# Side-chain swaps in a nanobody against a bacterial C4-type zinc ribbon domain-containing protein

The target was a bacterial C4-type zinc ribbon domain-containing protein.

Target sequence: MKGKMNPQVTILLKLHKLEKNGNGVGKVKDFRSLEKHLDPTLLKRYQKLKERKGTAVAVLENGVCSGCQMVYPDSHEMLRYKNFIRTCEYCGRLLVVTERASKTSVA

Starting nanobody, numbered sequentially along the chain: QVQLQESGGGLVQAGGSLRLSCKASGITVSDSLMTWYRQAPGKERELVALITPPGYTITVDSVKGRFTISRDNVQNTVYLEMNNLKPEDTAVYYCNALDPSLQEEYWGQGTQVTVSS

Folding the sequences together gives this model.
């Protein structure tokens, strides 16, 4: 896999989108189906965060953690490495960092 | 603009097979998380299968061993091969694309699959 998104990253992104879309009973089955494809260590962190905070996954959007709304400045190391699963320094959520992590000005 | 066009649905007898196609334009399927969902009458839309950009696949337990997701990166098309179909598989099947770079989702209009007993 050459520099493309880690499957674990994309599974977490999908879980994040399921949480945002707010569907009913069928959504529980969708969560279960995806969760069992997480690596064991990642699954343990995921479940603990869901229990403690209600949601486990956040994305970095324009320098902002979607879980706790704390701002990362553009020069922050968090913004340099795409397609990684990180830990938010402020809320501890599983932070998915993709191309949308920062909004780069173009002259 | 992004467009997803499903096809290949229809009426089939129980035990039969169908292959659904989702042709994409405006996005590259190999760079996206591609998902098949289905929605039976009166029920919530539910995830069926997905394929990640590097090619890792997930199939939900209710269809595991019977349904296979795949893609053709040259044709920019995702497939759902459905075998040993059952009446409970009757639903509208939707193609979904998640562009992880833009974190945007797109939906097709769906294709009807009807499995008669």
């Amino acid at each position: 896999m050459k520099g493309k998104m880690n499957p674990q990253v994309t599974i977490l992104l999908k879980l994040h989108k399921l949480e945002k879309n707010g569907n009913g009973v069928g959504k529980v089955k969708d969560f279960r189906s995806l969760e069992k494809h997480l690596d064991p260590t990642l699954l343990k962190r995921y479940q603990k965060l869901k229990e403690r905070k209600g949601t486990a996954v956040a994305v970095l959007e324009n320098g902002v953690c979607s879980g706790c709304q704390m701002v990362y400045p553009d020069s922050h190391e968090m913004l340099r490495y795409k397609n990684f699963i990180r830990t938010c320094e402020y809320c501890g959520r599983l932070l998915v960092v993709t191309e949308r992590a920062s909004k780069t000005s173009v002259a | 603009q992004v467009q997803l066009q499903e096809s290949g649905g229809g009426l089939v007898q129980a035990g039969g097979s169908l292959r659904l196609s989702c042709k994409a334009s405006g996005i590259t399927v190999s760079d996206s998380l591609m998902t098949w969902y289905r929605q039976a009458p009166g029920k919530e839309r539910e995830l069926v299968a997905l394929i990640t950009p590097p090619g890792y696949t997930i199939t939900v337990d209710s269809v595991k061993g019977r349904f296979t997701i795949s893609r053709d990166n040259v044709q920019n098309t995702v497939y759902l091969e459905m075998n040993n179909l059952k009446p409970e598989d009757t639903a509208v099947y939707y193609c979904n694309a998640l562009d992880p770079s833009l974190q945007e989702e797109y939906w097709g209009q769906g294709t009807q699959v009807t499995v008669s007993s």

All structures and binding effects described here were model predictions, and none should be taken as an experimental finding.

## 1. Isoleucine in place of Leu98

The starting nanobody served as the first reference, the best design so far. This variant put isoleucine in place of its CDR3 residue Leu98, which had packed against Leu13 and Lys17 on a target helix. Predicted affinity worsened, and the swap was dropped. The variant could not be placed reliably on the target. Since the two side chains are isomers, shape probably mattered, with isoleucine branching closer to the backbone.

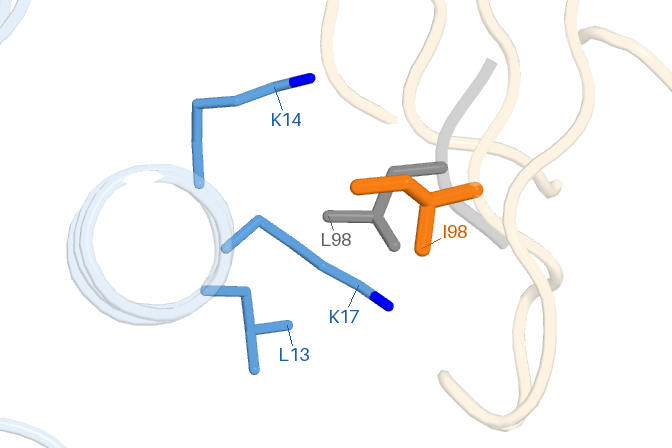
Isoleucine (orange) in place of Leu98 (gray), with the target's Leu13, Lys14 and Lys17 in blue. Dashes in these pictures mark polar contacts in a single prediction; the discussion ignores those that don't recur across predictions.

## 2. Tryptophan in place of Tyr56, tyrosine in place of Leu102

In CDR2, Tyr56 had lain against the target's Pro7, Ile11 and His37, hydrogen-bonding to the histidine. In CDR3, Leu102 had made a backbone hydrogen bond to the target's Arg100. Compared with the reference, the pair was predicted to reduce affinity and was not kept. No dependable binding geometry emerged. Both swaps added bulk, and tryptophan removed a hydroxyl, but their effects could not be separated.

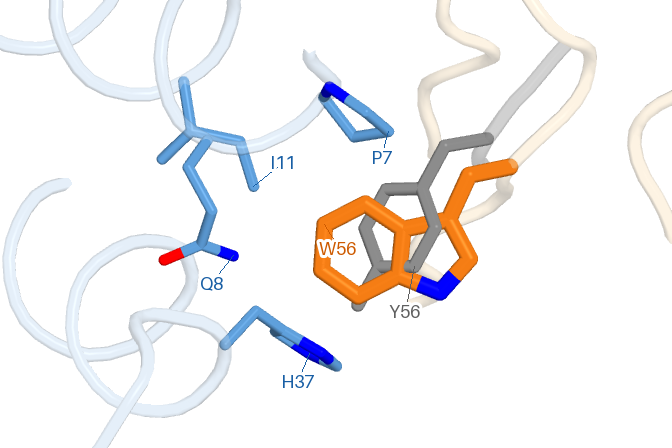
Tryptophan in place of Tyr56, with the target's Pro7, Gln8, Ile11 and His37.

## 3. Valine in place of Pro100

Pro100, in CDR3, had rested on Met5 in a target loop. With valine there, the binder was expected to bind about as tightly as before, and the reference stood. Valine kept the Met5 contact and also reached the target's Leu13. This nonpolar patch appeared to accept either small side chain, without rewarding the added contact.

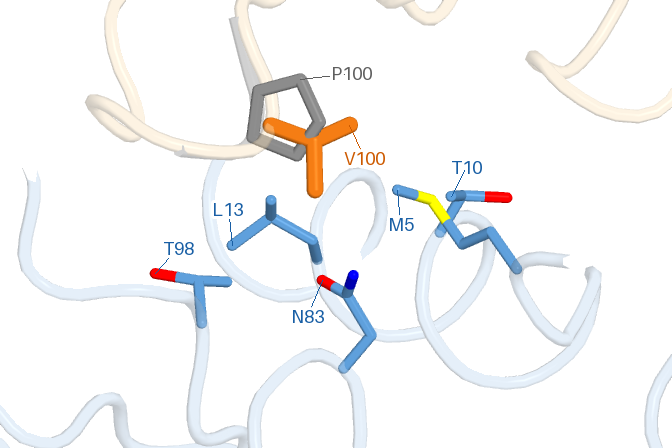
Valine in place of Pro100, with target residues including Met5, Thr10 and Leu13.

## 4. Aspartate in place of Thr35, tryptophan in place of Ser101

Thr35 of CDR1 had packed on the target's Lys14. Ser101 of CDR3 had touched the target's Glu99 and shared a backbone-to-backbone hydrogen bond with its Arg100. When both swaps were made, predicted recognition deteriorated sharply, and they were discarded. The model found no trustworthy arrangement of the complex. Aspartate can pair with lysine, but burying its charge may have been costly, or tryptophan may have crowded the target loop.

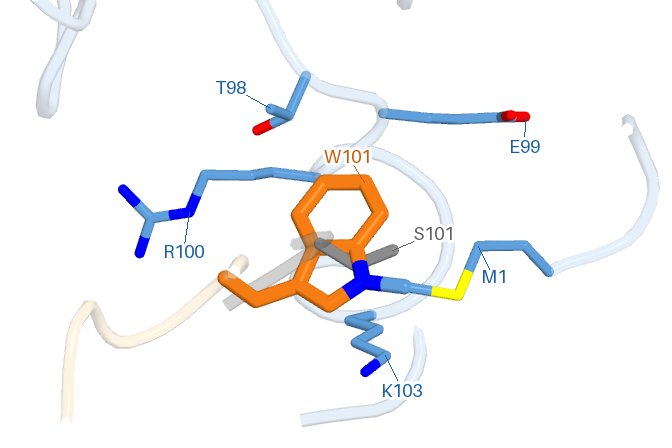
Tryptophan in place of Ser101, with target residues including Thr98, Glu99 and Arg100.

## 5. Valine in place of Pro100, methionine in place of Gln103

Both swaps lay in CDR3, where Pro100 had touched the target's Met5. Gln103 had packed on the target's Val59 and Arg100 and hydrogen-bonded to its Thr98 and, through the backbone, Lys17. The variant was predicted to be a stronger binder and became the reference.

Val100 again met the target's Met5 and Leu13. Met103 kept the backbone bond to Lys17 but exchanged glutamine's other partners for the target's Leu13 and His16. Because valine alone had made little difference, the gain probably came from methionine settling on the helix, possibly helped by valine sharing Leu13.

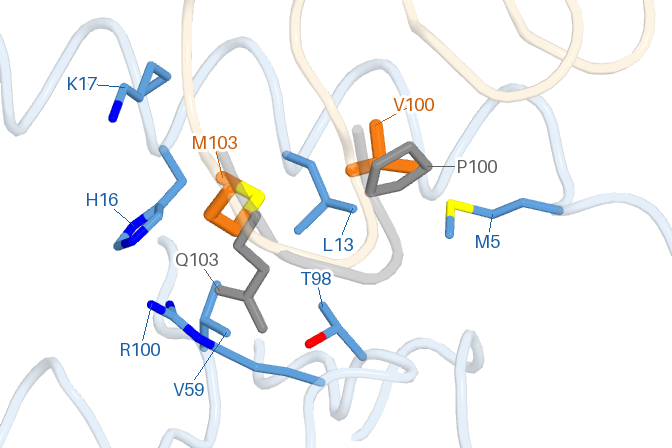
Methionine in place of Gln103 and valine in place of Pro100, with target residues including Met5, Leu13, His16 and Lys17.

## 6. Aspartate in place of Leu50, alanine in place of Leu98

Leu50 of CDR2 had only grazed the target's Leu34, while Leu98 of CDR3 lay against its Lys14 and Lys17. The model suggested that the two swaps severely hindered recognition, so neither was retained. The variant's position on the target was uncertain. Placing a charge near a leucine and removing packing against the lysine chains were both plausible causes.

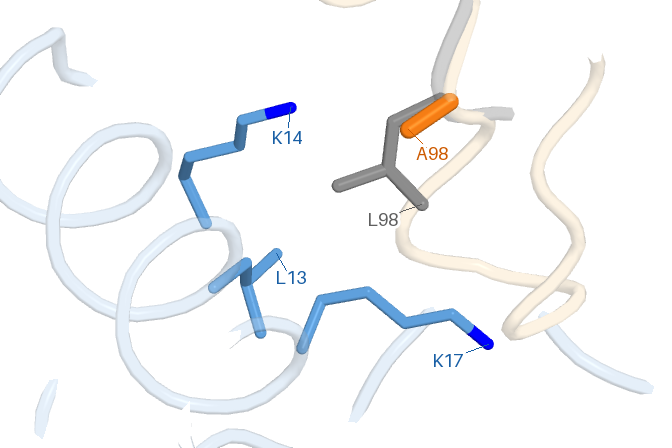
Alanine in place of Leu98, with the variant laid onto the earlier design's pose beside the target's Leu13, Lys14 and Lys17.

## 7. Asparagine in place of Ile58, tryptophan in place of Leu102

Ile58 of CDR2 had packed on the target's Ile11 and His37, and Leu102 of CDR3 had made its backbone bond to the target's Arg100. Predicted affinity fell steeply, leaving the reference unchanged. No reliable complex was obtained. A polar amide may have suited Ile11 poorly, although the large indole at binder position 102 could equally have been responsible.

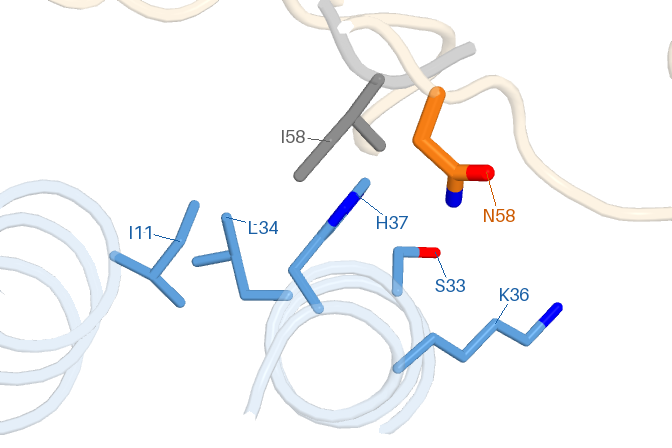
Asparagine in place of Ile58, with target residues including Ile11, Leu34 and His37.

## 8. Tyrosine in place of Pro53, threonine in place of Glu105

Pro53 of CDR2 had touched the target's Thr10. Glu105 of CDR3 had formed a salt bridge with the target's Lys14, packed on Lys17 and hydrogen-bonded to Asn21. Relative to the reference, the pair was predicted to reduce affinity greatly and was rejected. The model could not settle on a binding mode. Threonine could not replace the charge pairing, and tyrosine may have distorted CDR2, but neither was tested alone.

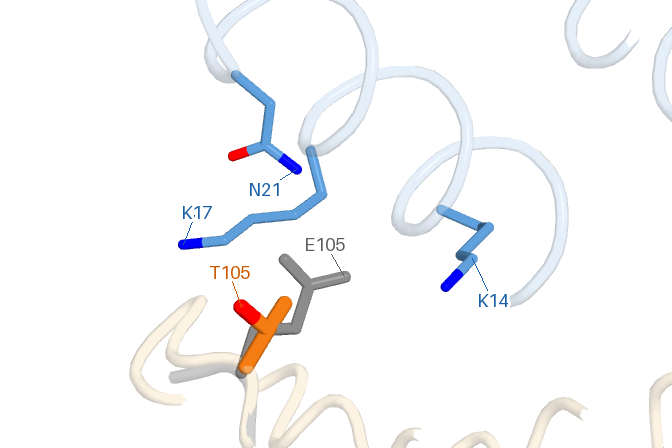
Threonine in place of Glu105, with the variant laid onto the earlier design's pose beside the target's Lys14, Lys17 and Asn21.

## 9. Arginine in place of Ser101

In the reference, Ser101 of CDR3 had made a backbone hydrogen bond to the target's Thr98. With arginine, the binder was expected to bind more tightly, and this variant became the reference.

Arg101 packed against the target's Glu99, where positive charge may have been welcome, although no salt bridge was modelled between them. Elsewhere, the binder's Glu104 gained a salt bridge to the target's Arg100, while its Thr35 and Leu47 gained packing on the target's Lys14 and Asp30, respectively. Part of the benefit may therefore have come from a wider adjustment of the interface.

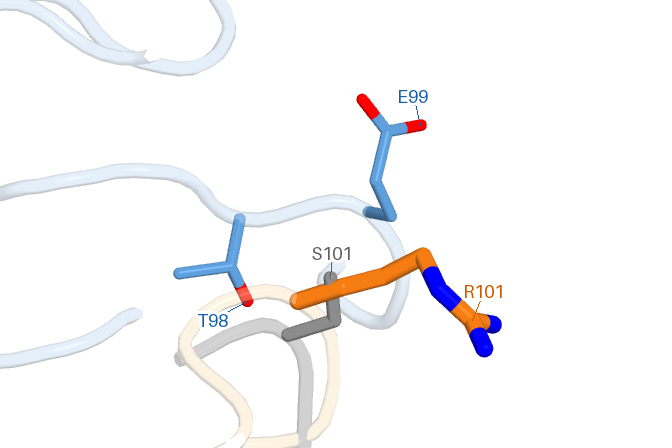
Arginine in place of Ser101, with the target's Thr98 and Glu99.

## 10. Methionine in place of Asn96, phenylalanine in place of Leu102

Within CDR3, Asn96 had hydrogen-bonded to the target's Lys14, and Leu102 had packed on its Arg100. With both swaps made, predicted recognition deteriorated greatly, and the reference was retained.

Phe102 still packed on Arg100, but Met96 made only glancing contact with Lys14. The binder's Thr35 also lost its hydrogen bond and packing with that lysine, and its Asp31 lost a salt bridge to the target's Lys4. The lost polar contacts offered a likely explanation, though phenylalanine could not be cleared.

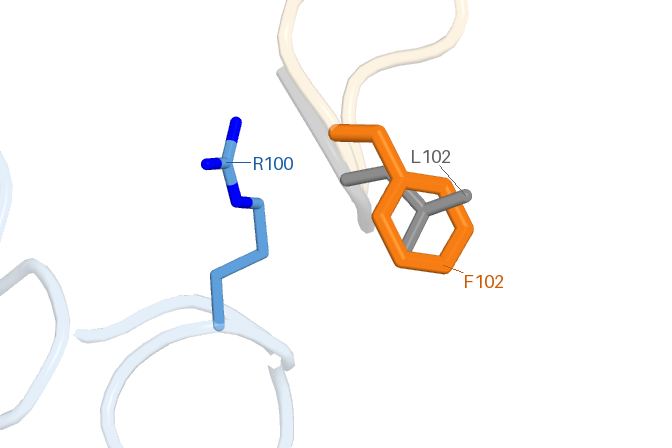
Phenylalanine in place of Leu102, with the target's Arg100.

## 11. Tryptophan in place of Leu33

Leu33 of CDR1 had packed on the target's Thr10 and Lys14, one helical turn apart. The tryptophan variant was predicted to be a much weaker binder than the reference and was set aside. It could not be docked with confidence. The indole was probably too large for a position so close to the helix.

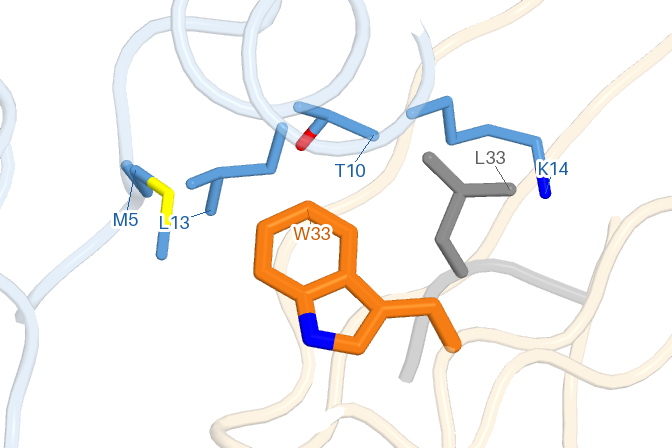
Tryptophan in place of Leu33, with the target's Met5, Thr10, Leu13 and Lys14.

## 12. Phenylalanine in place of Leu33

This variant put phenylalanine at the same CDR1 site, where leucine had met the target's Thr10 and Lys14. The model suggested that it hindered recognition, though less than tryptophan had, and leucine stayed.

Phe33 kept both contacts, and the binder's Tyr56 gained packing on the target's Ile11. However, the binder's Asp31 lost its salt bridge to the target's Lys4, and Thr35 lost its contacts with the target's Lys14. The penalty grew with ring size, suggesting that extra bulk displaced neighbouring parts of CDR1.

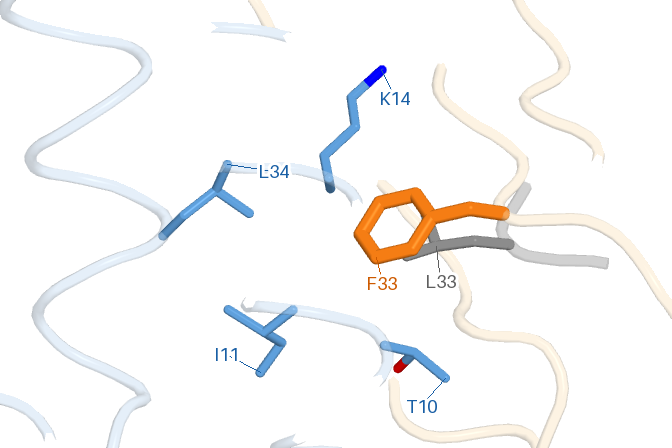
Phenylalanine in place of Leu33, with the target's Thr10, Ile11, Lys14 and Leu34.

## 13. Tyrosine in place of Asn96

Tyrosine was introduced in CDR3 in place of Asn96, a hydrogen-bond partner of the target's Lys14. Predicted affinity worsened greatly, and the swap was abandoned. No credible bound structure resulted. Taken with the earlier methionine variant, this suggested that the site needed a short polar side chain, with tyrosine's hydroxyl extending too far to serve.

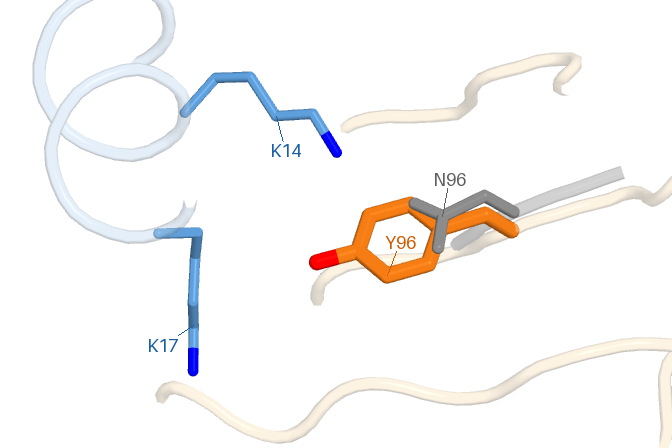
Tyrosine in place of Asn96, with the target's Lys14 and Lys17.

## 14. Asparagine in place of Pro54

Pro54 of CDR2 had packed on the target's Pro7. Asparagine was predicted to enhance affinity over the reference and was carried forward.

Asn54 simply kept the Pro7 contact, while the binder's Thr35 lost its contacts with the target's Lys14, and Leu102 its packing on the target's Arg100. The contacts thus did not explain the gain. Removing one of two consecutive prolines may have allowed CDR2 to relax.

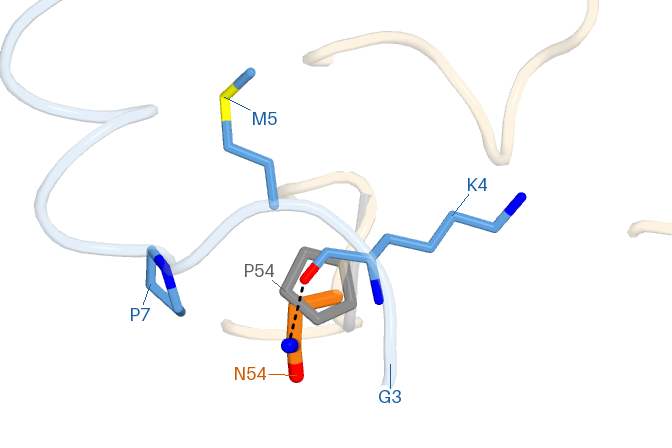
Asparagine in place of Pro54, with the target's Gly3, Lys4, Met5 and Pro7.

## 15. Alanine in place of Leu98

Here alanine alone was put in place of Leu98, the CDR3 residue lying against the target's Lys14 and Lys17. The binder was expected to bind far less tightly, so the reference stood. The nanobody adopted a different orientation, in which Ala98 merely brushed the target's Thr10 and Lys14. Together with the isoleucine result, this implied that leucine's reach and shape helped seat the binder on the hydrocarbon portions of the lysines.

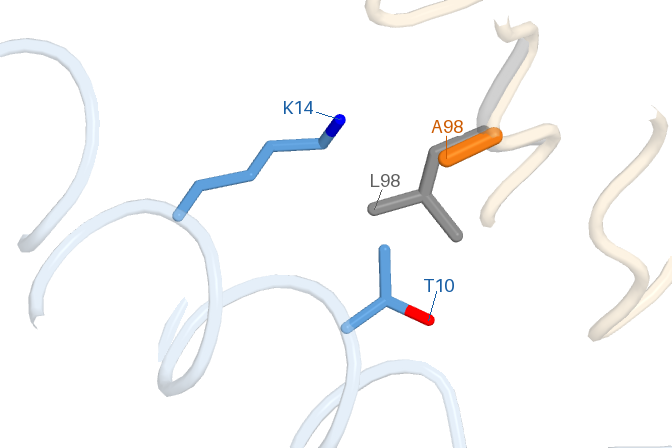
Alanine in place of Leu98, with the old binder laid onto the new pose beside the target's Thr10 and Lys14.

## 16. Alanine in place of Tyr56

Tyr56 of CDR2 had packed on the target's Pro7 and His37 and hydrogen-bonded to the latter. On making this swap, predicted recognition deteriorated, and tyrosine was kept. Ala56 still touched Pro7 but no longer reached His37. Tyrosine's value probably lay in spanning the two residues with a ring and a hydroxyl, a combination that the earlier tryptophan could not reproduce either.

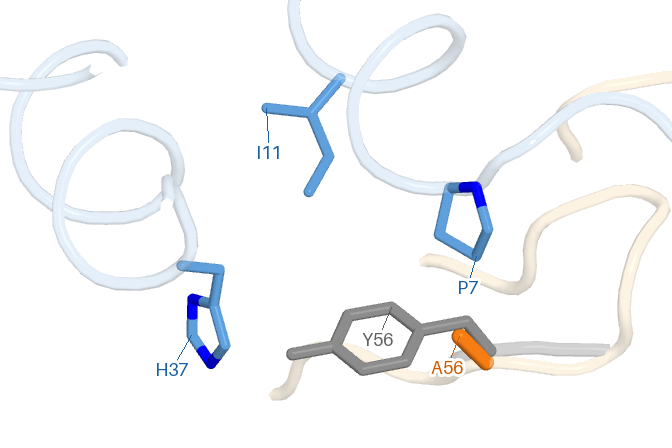
Alanine in place of Tyr56, with the target's Pro7, Ile11 and His37.

## 17. Tyrosine in place of Asn54

Asn54, in CDR2, had touched only the target's Pro7. The tyrosine variant was predicted to be about as effective a binder as the reference, which remained in place. Tyr54 reached the target's Met1 and Lys4 as well as Pro7, without evident benefit. That two such different side chains performed alike supported the idea that the earlier gain had come from removing proline.

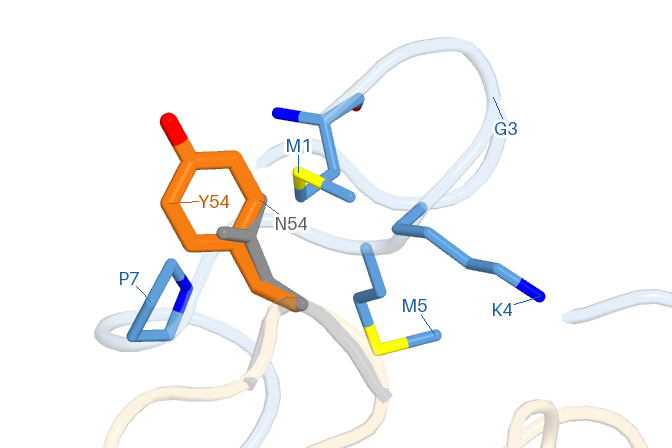
Tyrosine in place of Asn54, with target residues including Met1, Lys4 and Pro7.

## 18. Serine in place of Thr52, valine in place of Pro53

In CDR2, Thr52 had packed on the target's Thr10, and Pro53 on its Lys4. The model suggested that these swaps strongly hindered recognition, and they were not adopted. The bound geometry was left unresolved. Serine removed a methyl group and valine released a backbone constraint, and either might have unsettled the loop.

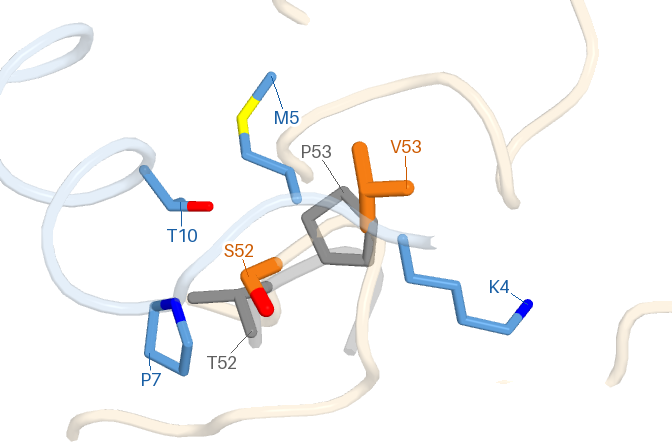
Serine in place of Thr52 and valine in place of Pro53, with the target's Lys4, Met5, Pro7 and Thr10.

## The best design and what the target favored

The best design was variant 14, with asparagine in place of Pro54, valine in place of Pro100, arginine in place of Ser101 and methionine in place of Gln103. It was predicted to bind far better than the starting nanobody, and its interface was modelled with confidence.

Final sequence: QVQLQESGGGLVQAGGSLRLSCKASGITVSDSLMTWYRQAPGKERELVALITPNGYTITVDSVKGRFTISRDNVQNTVYLEMNNLKPEDTAVYYCNALDVRLMEEYWGQGTQVTVSS

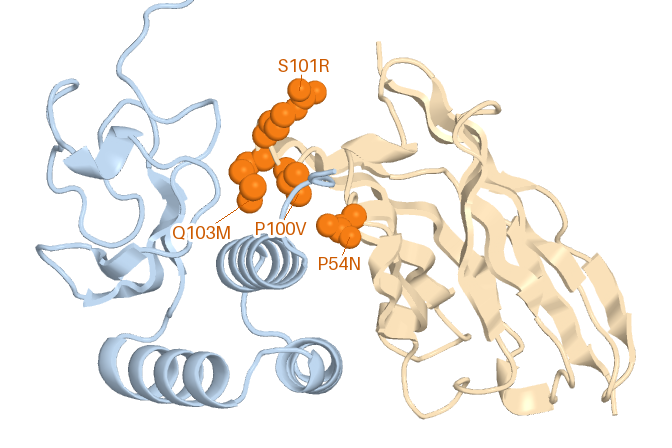
The whole final complex, with the target in pale blue, the binder in pale orange and the side chains that differ from the start as orange spheres.

The predictions favored a close fit around the target's Lys14, with leucines at binder positions 33 and 98 packing along it and Tyr37, Asn96 and Glu105 supplying polar partners. They also favored the binder's Tyr56 against the target's His37, methionine at 103 with a small nonpolar residue at 100 over the target's Leu13, and arginine at 101 beside its Glu99. Binder position 54 did better with asparagine than proline and accepted tyrosine too. The binder's Asp31, Glu46, Asp61 and Glu104 paired with the target's Lys4, Lys29, Lys36 and Arg100, respectively, although these bridges were never tested directly.

The predictions argued against aromatic rings at binder positions 33 and 96, isoleucine or alanine at 98, and alanine at 56. Aspartate at 35 or 50, tryptophan at 56 or 101, aromatics at 102, and swaps of Thr52, Pro53, Ile58 or Glu105 appeared only in unfavorable pairs, so they warranted caution without being individually ruled out.